Engineer: The target is a bacterial HMA domain-containing protein: MKKEVLRVSGMDCPSCAKDIEKTVAKLNGVEKAEVNFIAEKLTVTYDDSQLPREKIEENLKKIGHPVVK

The starting nanobody, numbered sequentially along its chain, is: EVQLVESGGGVVQPGGSLRLSCAASGFTIIDYDMYWYRQAAGIERELIASIKSDGRIKYVDSVKGRFTISRDNSENTMYLQMNSLRAEDTGLYYCTADDLRIPYTASEDDLLYWGQGTLVTVSS

Co-folded model of the target and the binder:
């Protein structure tokens, strides 16, 4: 299990934070996903042997919330 | 060496005002996301206000309308104007800076530089 904090763009409202949590939590290999709306950060705990970080990033981009580098 | 130095804390009566300053050195604050946290005795630190590098500002509901975050890029300093202070606002106030060059980490603390804090006491 790997735990990472990602900076996520486009988090303009509290419902956006919930959409991000729900989308990431549904991915196979994700144990936990929590968003801090004020910090605009996603904390994700996942099995990186099953789910590469790049897939998490792709899913966030698809829903309009790409990771900020 | 990155340093954040908070100042402006003190003792005030309820309804009073304080302005906190966070002087940054070792980096340019316009390029960083900056935050204010506070910690009351026996409670975990709470993120209360943010100003992003692009100028976007957010507050938690408990301070919205009373506190104003701002920055002066020419002085490389962030501020927190605190009005209508309440006893519940008592605590140690920290400024933080998010090192945007670090894209991923196992802990939010690894992303943040922290000041040492300035104490705010609101008492009647």
């Amino acid at each position: 299990m790997k735990k990472e904090v990602l900076r996520v763009s486009g988090m303009d409202c509290p419902s956006c934070a919930k959409d991000i949590e729900k989308t990431v939590a549904k991915l196979n290999g994700v144990e936990k996903a929590e968003v801090n709306f004020i910090a605009e950060k996603l904390t994700v705990t996942y099995d990186d042997s099953q789910l590469p970080r790049e897939k998490i990033e792709e899913n966030l981009k698809k829903i309009g919330h790409p990771v900020v580098k | 060496e990155v340093q954040l130095v908070e100042s402006g804390g003190g003792v005030v009566q309820p309804g009073g005002s304080l302005r906190l300053s966070c002087a940054a050195s070792g980096f340019t604050i316009i390029d960083y996301d900056m935050y204010w946290y506070r910690q009351a005795a026996g409670i975990e630190r709470e993120l209360i206000a943010s100003i992003k590098s692009d100028g976007r500002i957010k507050y938690v509901d408990s301070v919205k309308g009373r506190f104003t975050i701002s920055r002066d890029n020419s002085e490389n300093t962030m501020y927190l104007q605190m009005n209508s202070l309440r006893a519940e606002d008592t605590g140690l106030y920290y400024c933080t800076a998010d090192d945007l060059r670090i894209p991923y980490t196992a802990s939010e603390d690894d992303l943040l530089y922290w000041g040492q804090g300035t104490l705010v006491t609101v008492s009647s």

Analyst: All structures and effects on binding here are a prediction model's estimates, not measurements.

Engineer: What does S107D in the binder's CDR3 do?

Analyst: It is predicted to be harmless, with no gain. Serine and aspartate both only graze target V5, so the new charge has no evident partner. The starting design remains the reference, our best so far.

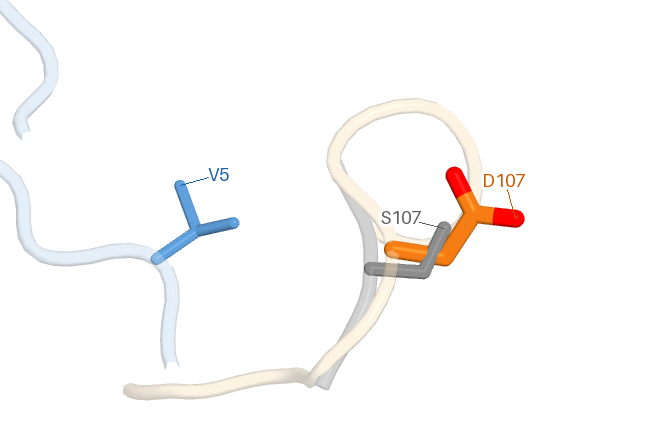
S107D beside target V5, with the old side chain gray, the new one orange and the target blue. These views use one predicted model apiece and draw its polar contacts as dashes; a bond that most other predictions lack is treated as absent in the text.

Engineer: How about L100D, Y104W and A106D together, all in CDR3?

Analyst: That design ranks lower. In the reference, L100 rests against target R7, Y104 lies on target L6 and R53 while hydrogen-bonding to E57, and A106 brushes target K3. The variant cannot be placed reliably, so the cause is unclear.

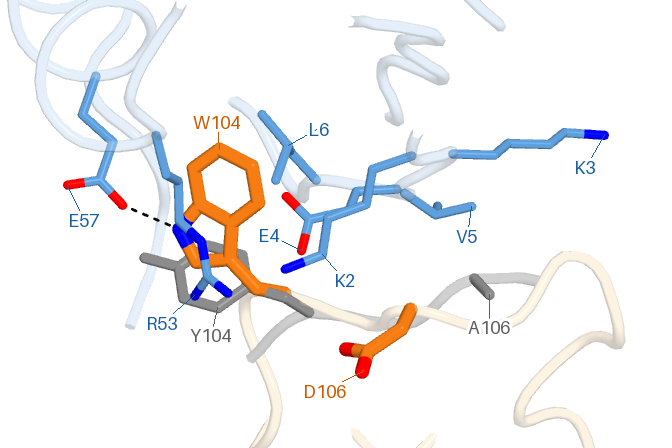
Y104W and A106D near target K3, L6, R53 and E57.

Engineer: And D98Y, Y104Q and S107Y in the same loop?

Analyst: Predicted affinity falls sharply. Binder D98 normally forms salt bridges with target R7 and K41. Losing that charge or the ring at 104 could be costly, but no dependable structure emerges to show it.

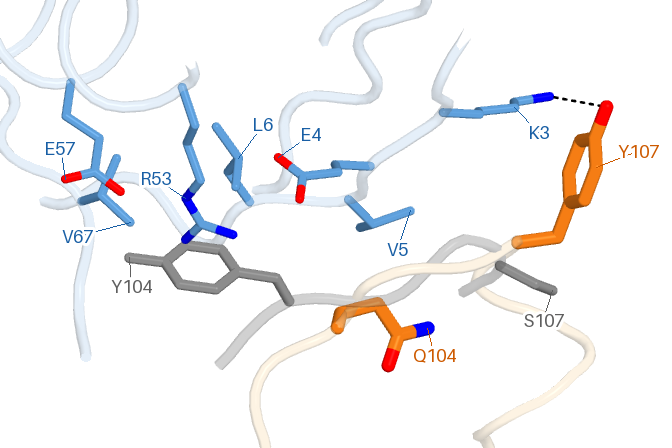
Y104Q and S107Y near target V5, L6, R53 and E57.

Engineer: What does Y104W do alone?

Analyst: It is predicted to bind worse. Tryptophan is still aromatic, but it is larger and lacks the hydroxyl that tyrosine offers target E57. Either difference might matter, though its bound arrangement is uncertain.

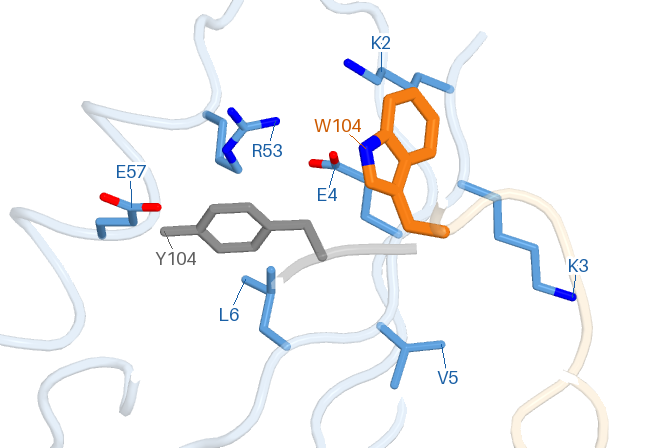
Y104W overlaid on the reference pose, near target L6, R53 and E57.

Engineer: What about K58F and Y59L in CDR2, with T105Q in CDR3?

Analyst: The calculation strongly disfavors them. Binder K58 hydrogen-bonds to the backbone of target M11 and F37, lies against F37 and I38, and pairs with E40. Binder Y59 skims target I38, and T105 bonds backbone to backbone with target V5. Phenylalanine cannot supply lysine's polar bonds, making it my suspect, but it is not isolated and the pose is unreliable.

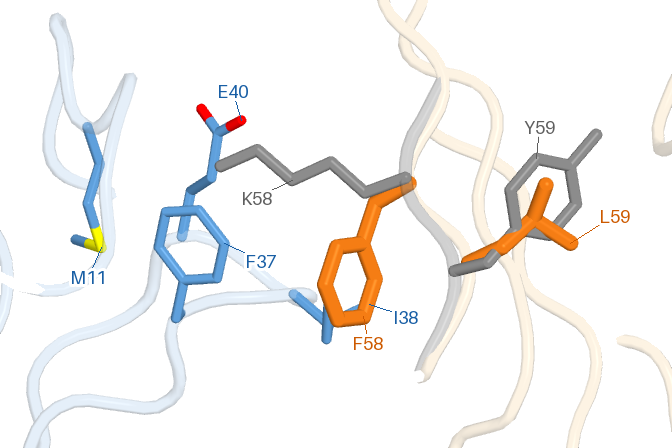
K58F and Y59L overlaid on the reference pose, near target M11, F37, I38 and E40.

Engineer: How does D98Y fare by itself?

Analyst: It ranks far lower, with no trustworthy pose. A bulky, neutral tyrosine cannot replace the salt bridges to target R7 and K41, which suggests that this basic patch needs an acidic partner.

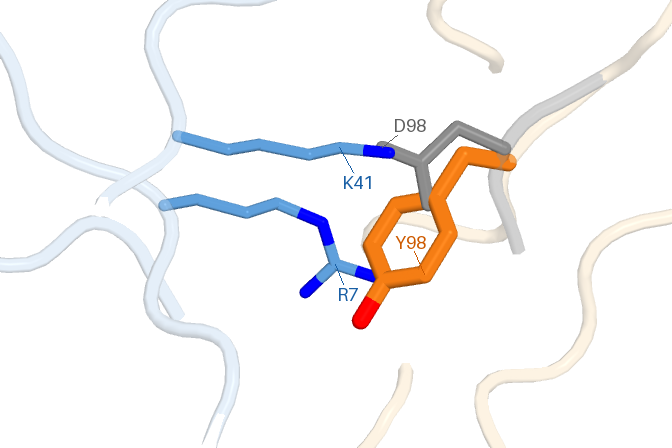
D98Y overlaid on the reference pose, beside target R7 and K41.

Engineer: And D98I, Y104F and L111Y in CDR3?

Analyst: Together they are predicted to be very harmful. They remove the acid at 98 and the hydroxyl at 104, and replace a leucine that nestles against target V5, R7 and K41. The new contacts are uncertain, though the result fits a need for that acid.

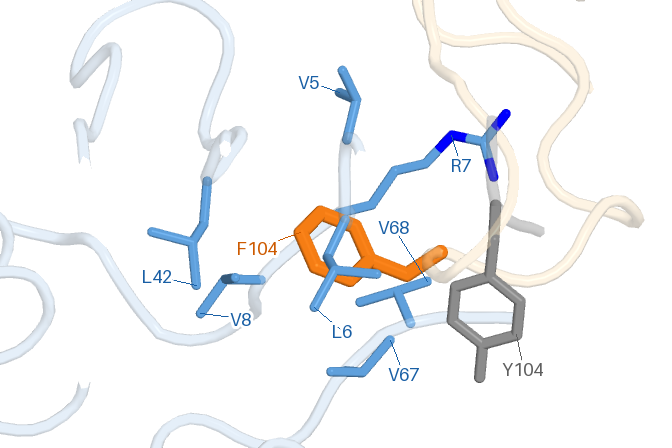
Y104F overlaid on the reference pose, near target V5, L6, R7 and V67.

Engineer: What happens with L111M?

Analyst: Predicted affinity rises greatly, and this becomes the reference. Methionine keeps the contacts with target V5, R7 and K41 and adds a backbone hydrogen bond to R7. Its flexible chain may fit this surface better than branched leucine.

Elsewhere, binder R56 gains a salt bridge to target D12, binder E108 trades its salt bridge with target K41 for a hydrogen bond and packing with N36, and binder L100 eases off target R7.

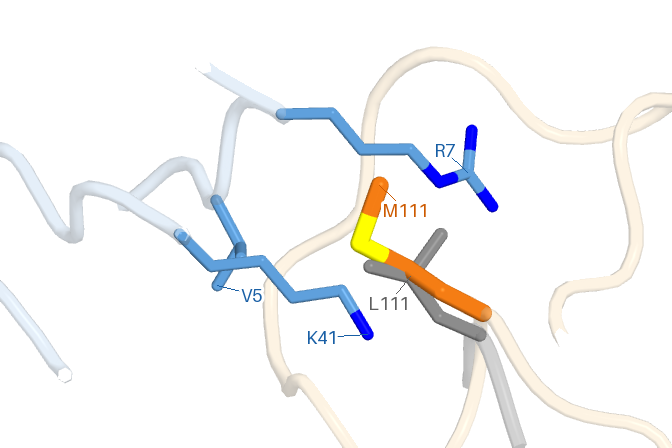
L111M beside target V5, R7 and K41.

Engineer: On that background, what do K58V, L100D and P103Y do?

Analyst: The design is predicted to bind much worse and has no reliable placement. Binder L100 and P103 touch the target only lightly around R7, whereas K58 bonds to target M11, F37 and E40. Losing lysine is therefore the likeliest cause, though unproven.

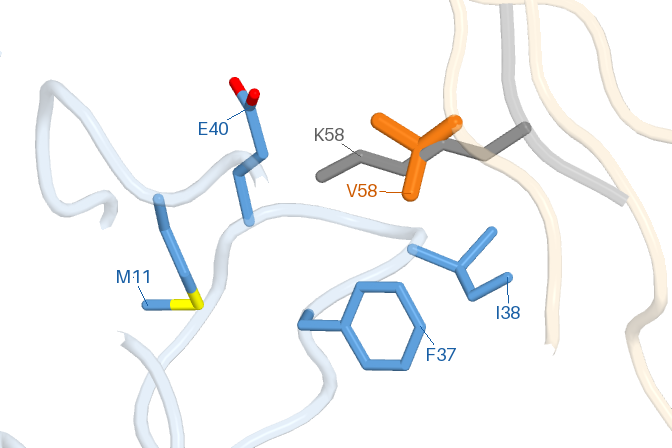
K58V near target M11, F37, I38 and E40.

Engineer: How about P103V, T105A and E108I in CDR3?

Analyst: They are favored by the calculation, and all enter the reference. V103 now leans on target K69, and A105 retains the backbone bond to target V5. I108 loses glutamate's hydrogen bond to target N36 but still covers V5, N36 and K41, plausibly because valine and lysine's carbon chain suit a nonpolar neighbor.

Binder Y35 also gains a hydrogen bond to target K41, while target R7 loses its packing with binder D98 and its backbone bond with M111. No single substitution can take the credit.

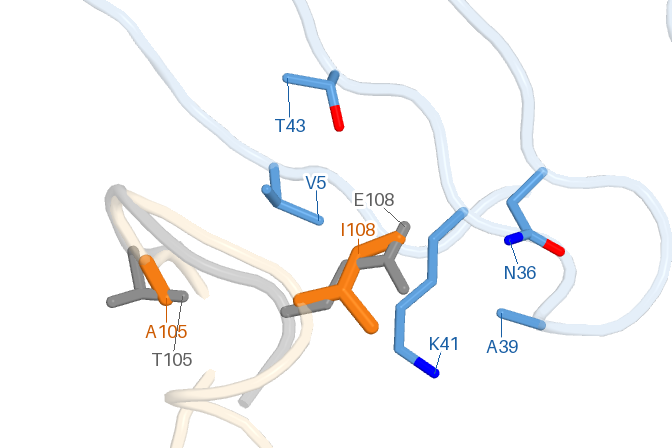
E108I and T105A near target V5, N36, A39 and K41.

Engineer: What if that position changes again, with I108W?

Analyst: Predicted affinity drops steeply. Tryptophan keeps the same neighbors, reaches target A39 and hydrogen-bonds to T43. However, binder Y35 loses its bond to target K41, and binder K52 loses its salt bridge to target E40 while gaining a bond to A39. The large ring may disturb the surrounding polar contacts more than its own can repay.

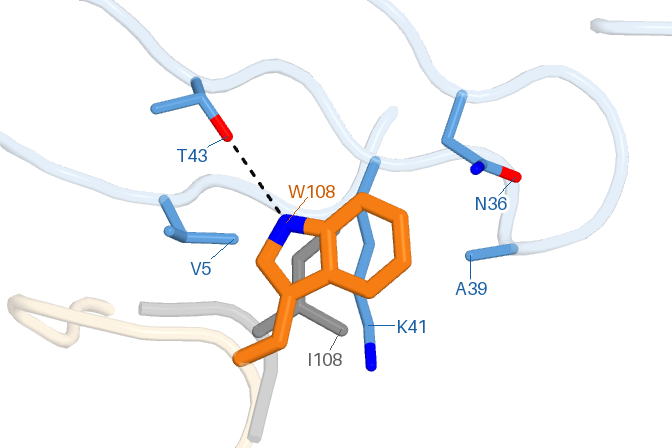
I108W among target V5, N36, A39, K41 and T43.

Engineer: And Y104F alone?

Analyst: It is predicted to be harmful. The ring still sits against target E4, L6 and R53, but the reference's hydrogen bonds to target E57 and K69 vanish. Since only the hydroxyl is removed, those bonds probably matter.

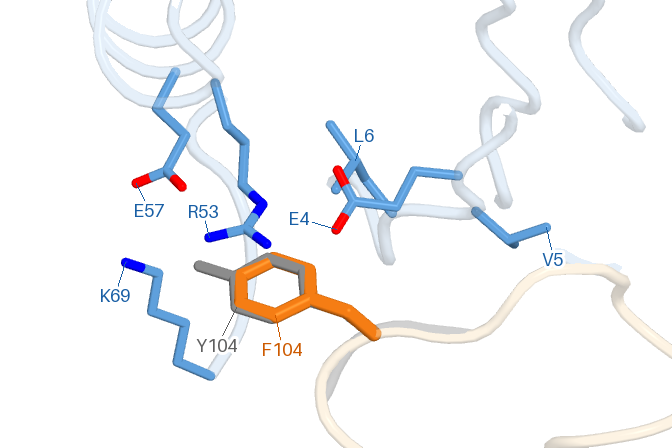
Y104F near target E4, L6, R53, E57 and K69.

Engineer: What does K58R do in CDR2?

Analyst: Predicted affinity is about unchanged, so the reference keeps lysine. Arginine reproduces the bonds to the backbone of target M11 and F37 and the salt bridge to E40. Either long, positive hydrogen-bond donor seems to serve.

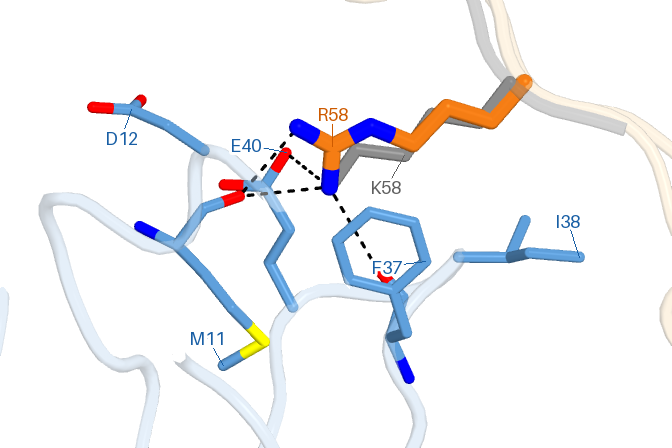
K58R near target M11, F37, I38 and E40.

Engineer: What about Y35F in CDR1, with L100Y and Y104I?

Analyst: This design ranks much lower. It removes the hydroxyl that binder Y35 offers target K41, along with the ring and hydroxyl of Y104, and adds bulk at 100 near target R7. Without a dependable pose, I cannot apportion the loss.

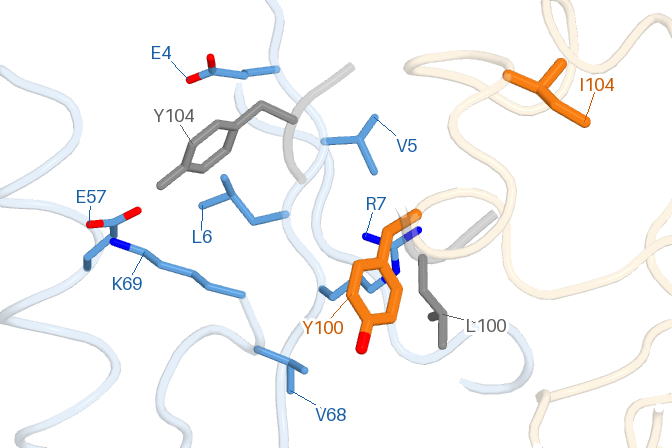
Y104I and L100Y overlaid on the reference pose, near target L6, R7, E57 and K69.

Engineer: How does A106P in CDR3 fare?

Analyst: It is predicted to be helpful and joins the reference. Like alanine, proline only brushes target K3 and V5, so contacts do not explain the gain. Its ring restricts the backbone and might hold the loop in its bound shape.

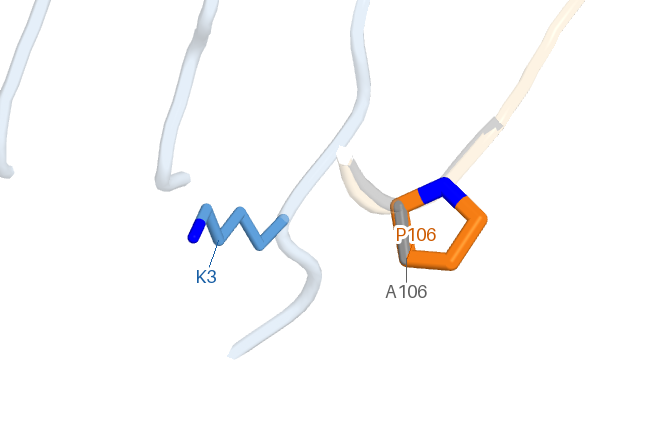
A106P beside target K3.

Engineer: And A105T, restoring the original threonine?

Analyst: That is strongly disfavored by the calculation. The backbone bond to target V5 persists, but binder I108 loses contact with target N36, and hydrogen bonds from binder S50 and K52 shift around target I38 and A39. Branched threonine may suit this loop's shape less well than alanine, although these modest changes hardly explain so large a fall.

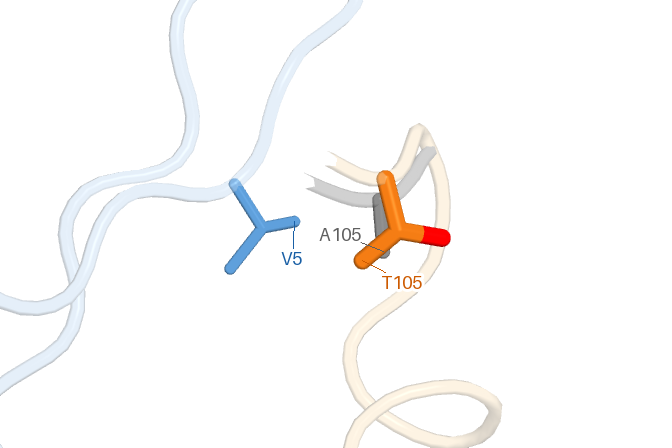
A105T beside target V5.

Engineer: What comes of Y35M, Y59L and A105M?

Analyst: The combination is predicted to bind far worse. M35 makes no lasting contact where tyrosine meets target A39 and K41, and binder V103 leaves target K69. L59 still skims target I38, and M105 keeps the backbone bond to target V5. Either the missing tyrosine or the bulk at 105 could be responsible.

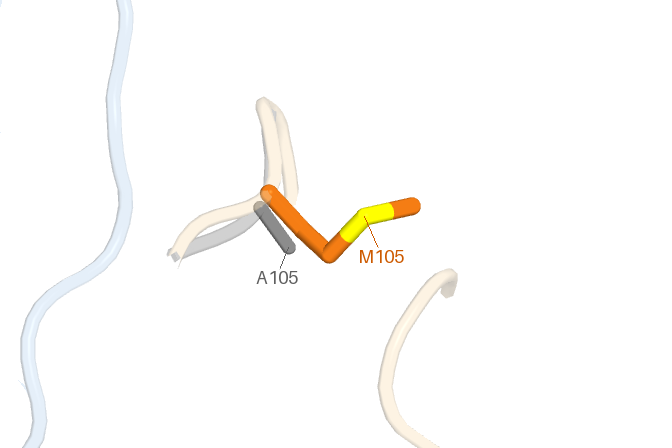
A105M, with no target residue close enough to be drawn.

Engineer: And S50N in CDR2, with D98E and A105S?

Analyst: Predicted affinity falls. N50 gains packing and a hydrogen bond to the backbone of target I38, E98 keeps the salt bridges to target R7 and K41, and S105 still bonds to target V5. Yet binder K52 loses its bond to I38, and binder I108 slips off target N36. That last loss also accompanies A105T, hinting at position 105 without isolating it.

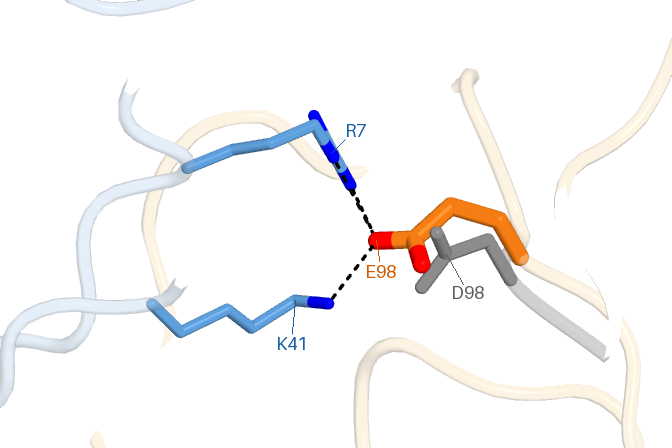
D98E beside target R7 and K41.

Engineer: What does Y59V do in CDR2?

Analyst: It ranks about level, and the reference stands. Valine, like tyrosine, hardly meets target I38, so the ring seems dispensable. Binder S50 gains a hydrogen bond to the backbone of I38 without evident benefit.

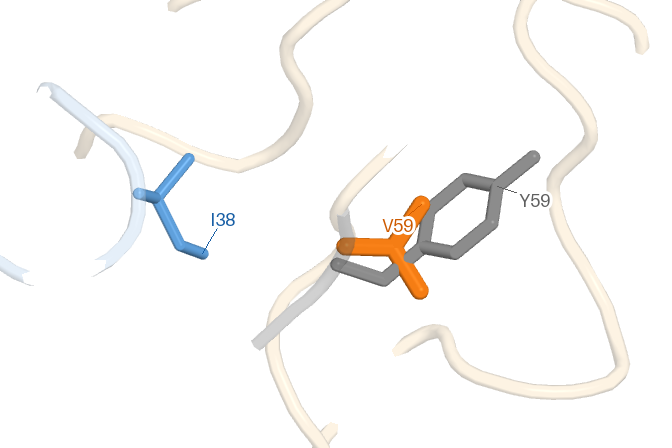
Y59V beside target I38.

Engineer: Which design is best overall?

Analyst: The one carrying P103V, T105A, A106P, E108I and L111M. It is predicted to bind far better than the start, with a confidently modelled interface: EVQLVESGGGVVQPGGSLRLSCAASGFTIIDYDMYWYRQAAGIERELIASIKSDGRIKYVDSVKGRFTISRDNSENTMYLQMNSLRAEDTGLYYCTADDLRIVYAPSIDDMLYWGQGTLVTVSS

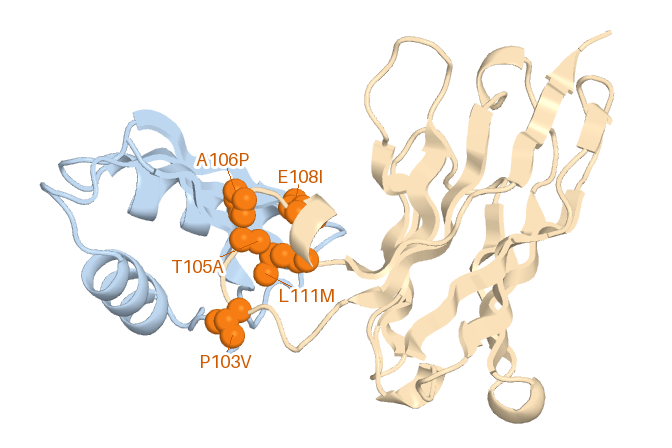
The final complex, with the target pale blue, the binder pale orange and the side chains changed from the start as orange spheres.

Engineer: So what does this target want from a binder?

Analyst: The predictions favor matched charges: aspartate at binder 98 facing target R7 and K41, and lysine or arginine at 58 reaching target E40 and the backbone of M11 and F37. Binder K52 and R56 also pair with E40, while framework L47 and V60 cover target I38. Tyrosine is favored at 104, packing against target L6 and R53 and bonding to E57 and K69. It probably suits 35 too, beside target A39 and K41, though that evidence comes from combined substitutions.

CDR3 makes backbone bonds to target V5 and R7. There the calculation prefers small alanine at 105, proline at 106 and flexible methionine at 111, with nonpolar V103 and I108 supported as part of a group. It disfavors tyrosine at 98, losing the hydroxyl at 104, threonine at 105 in the final loop, tryptophan at 108, and designs that strip the charge from 58.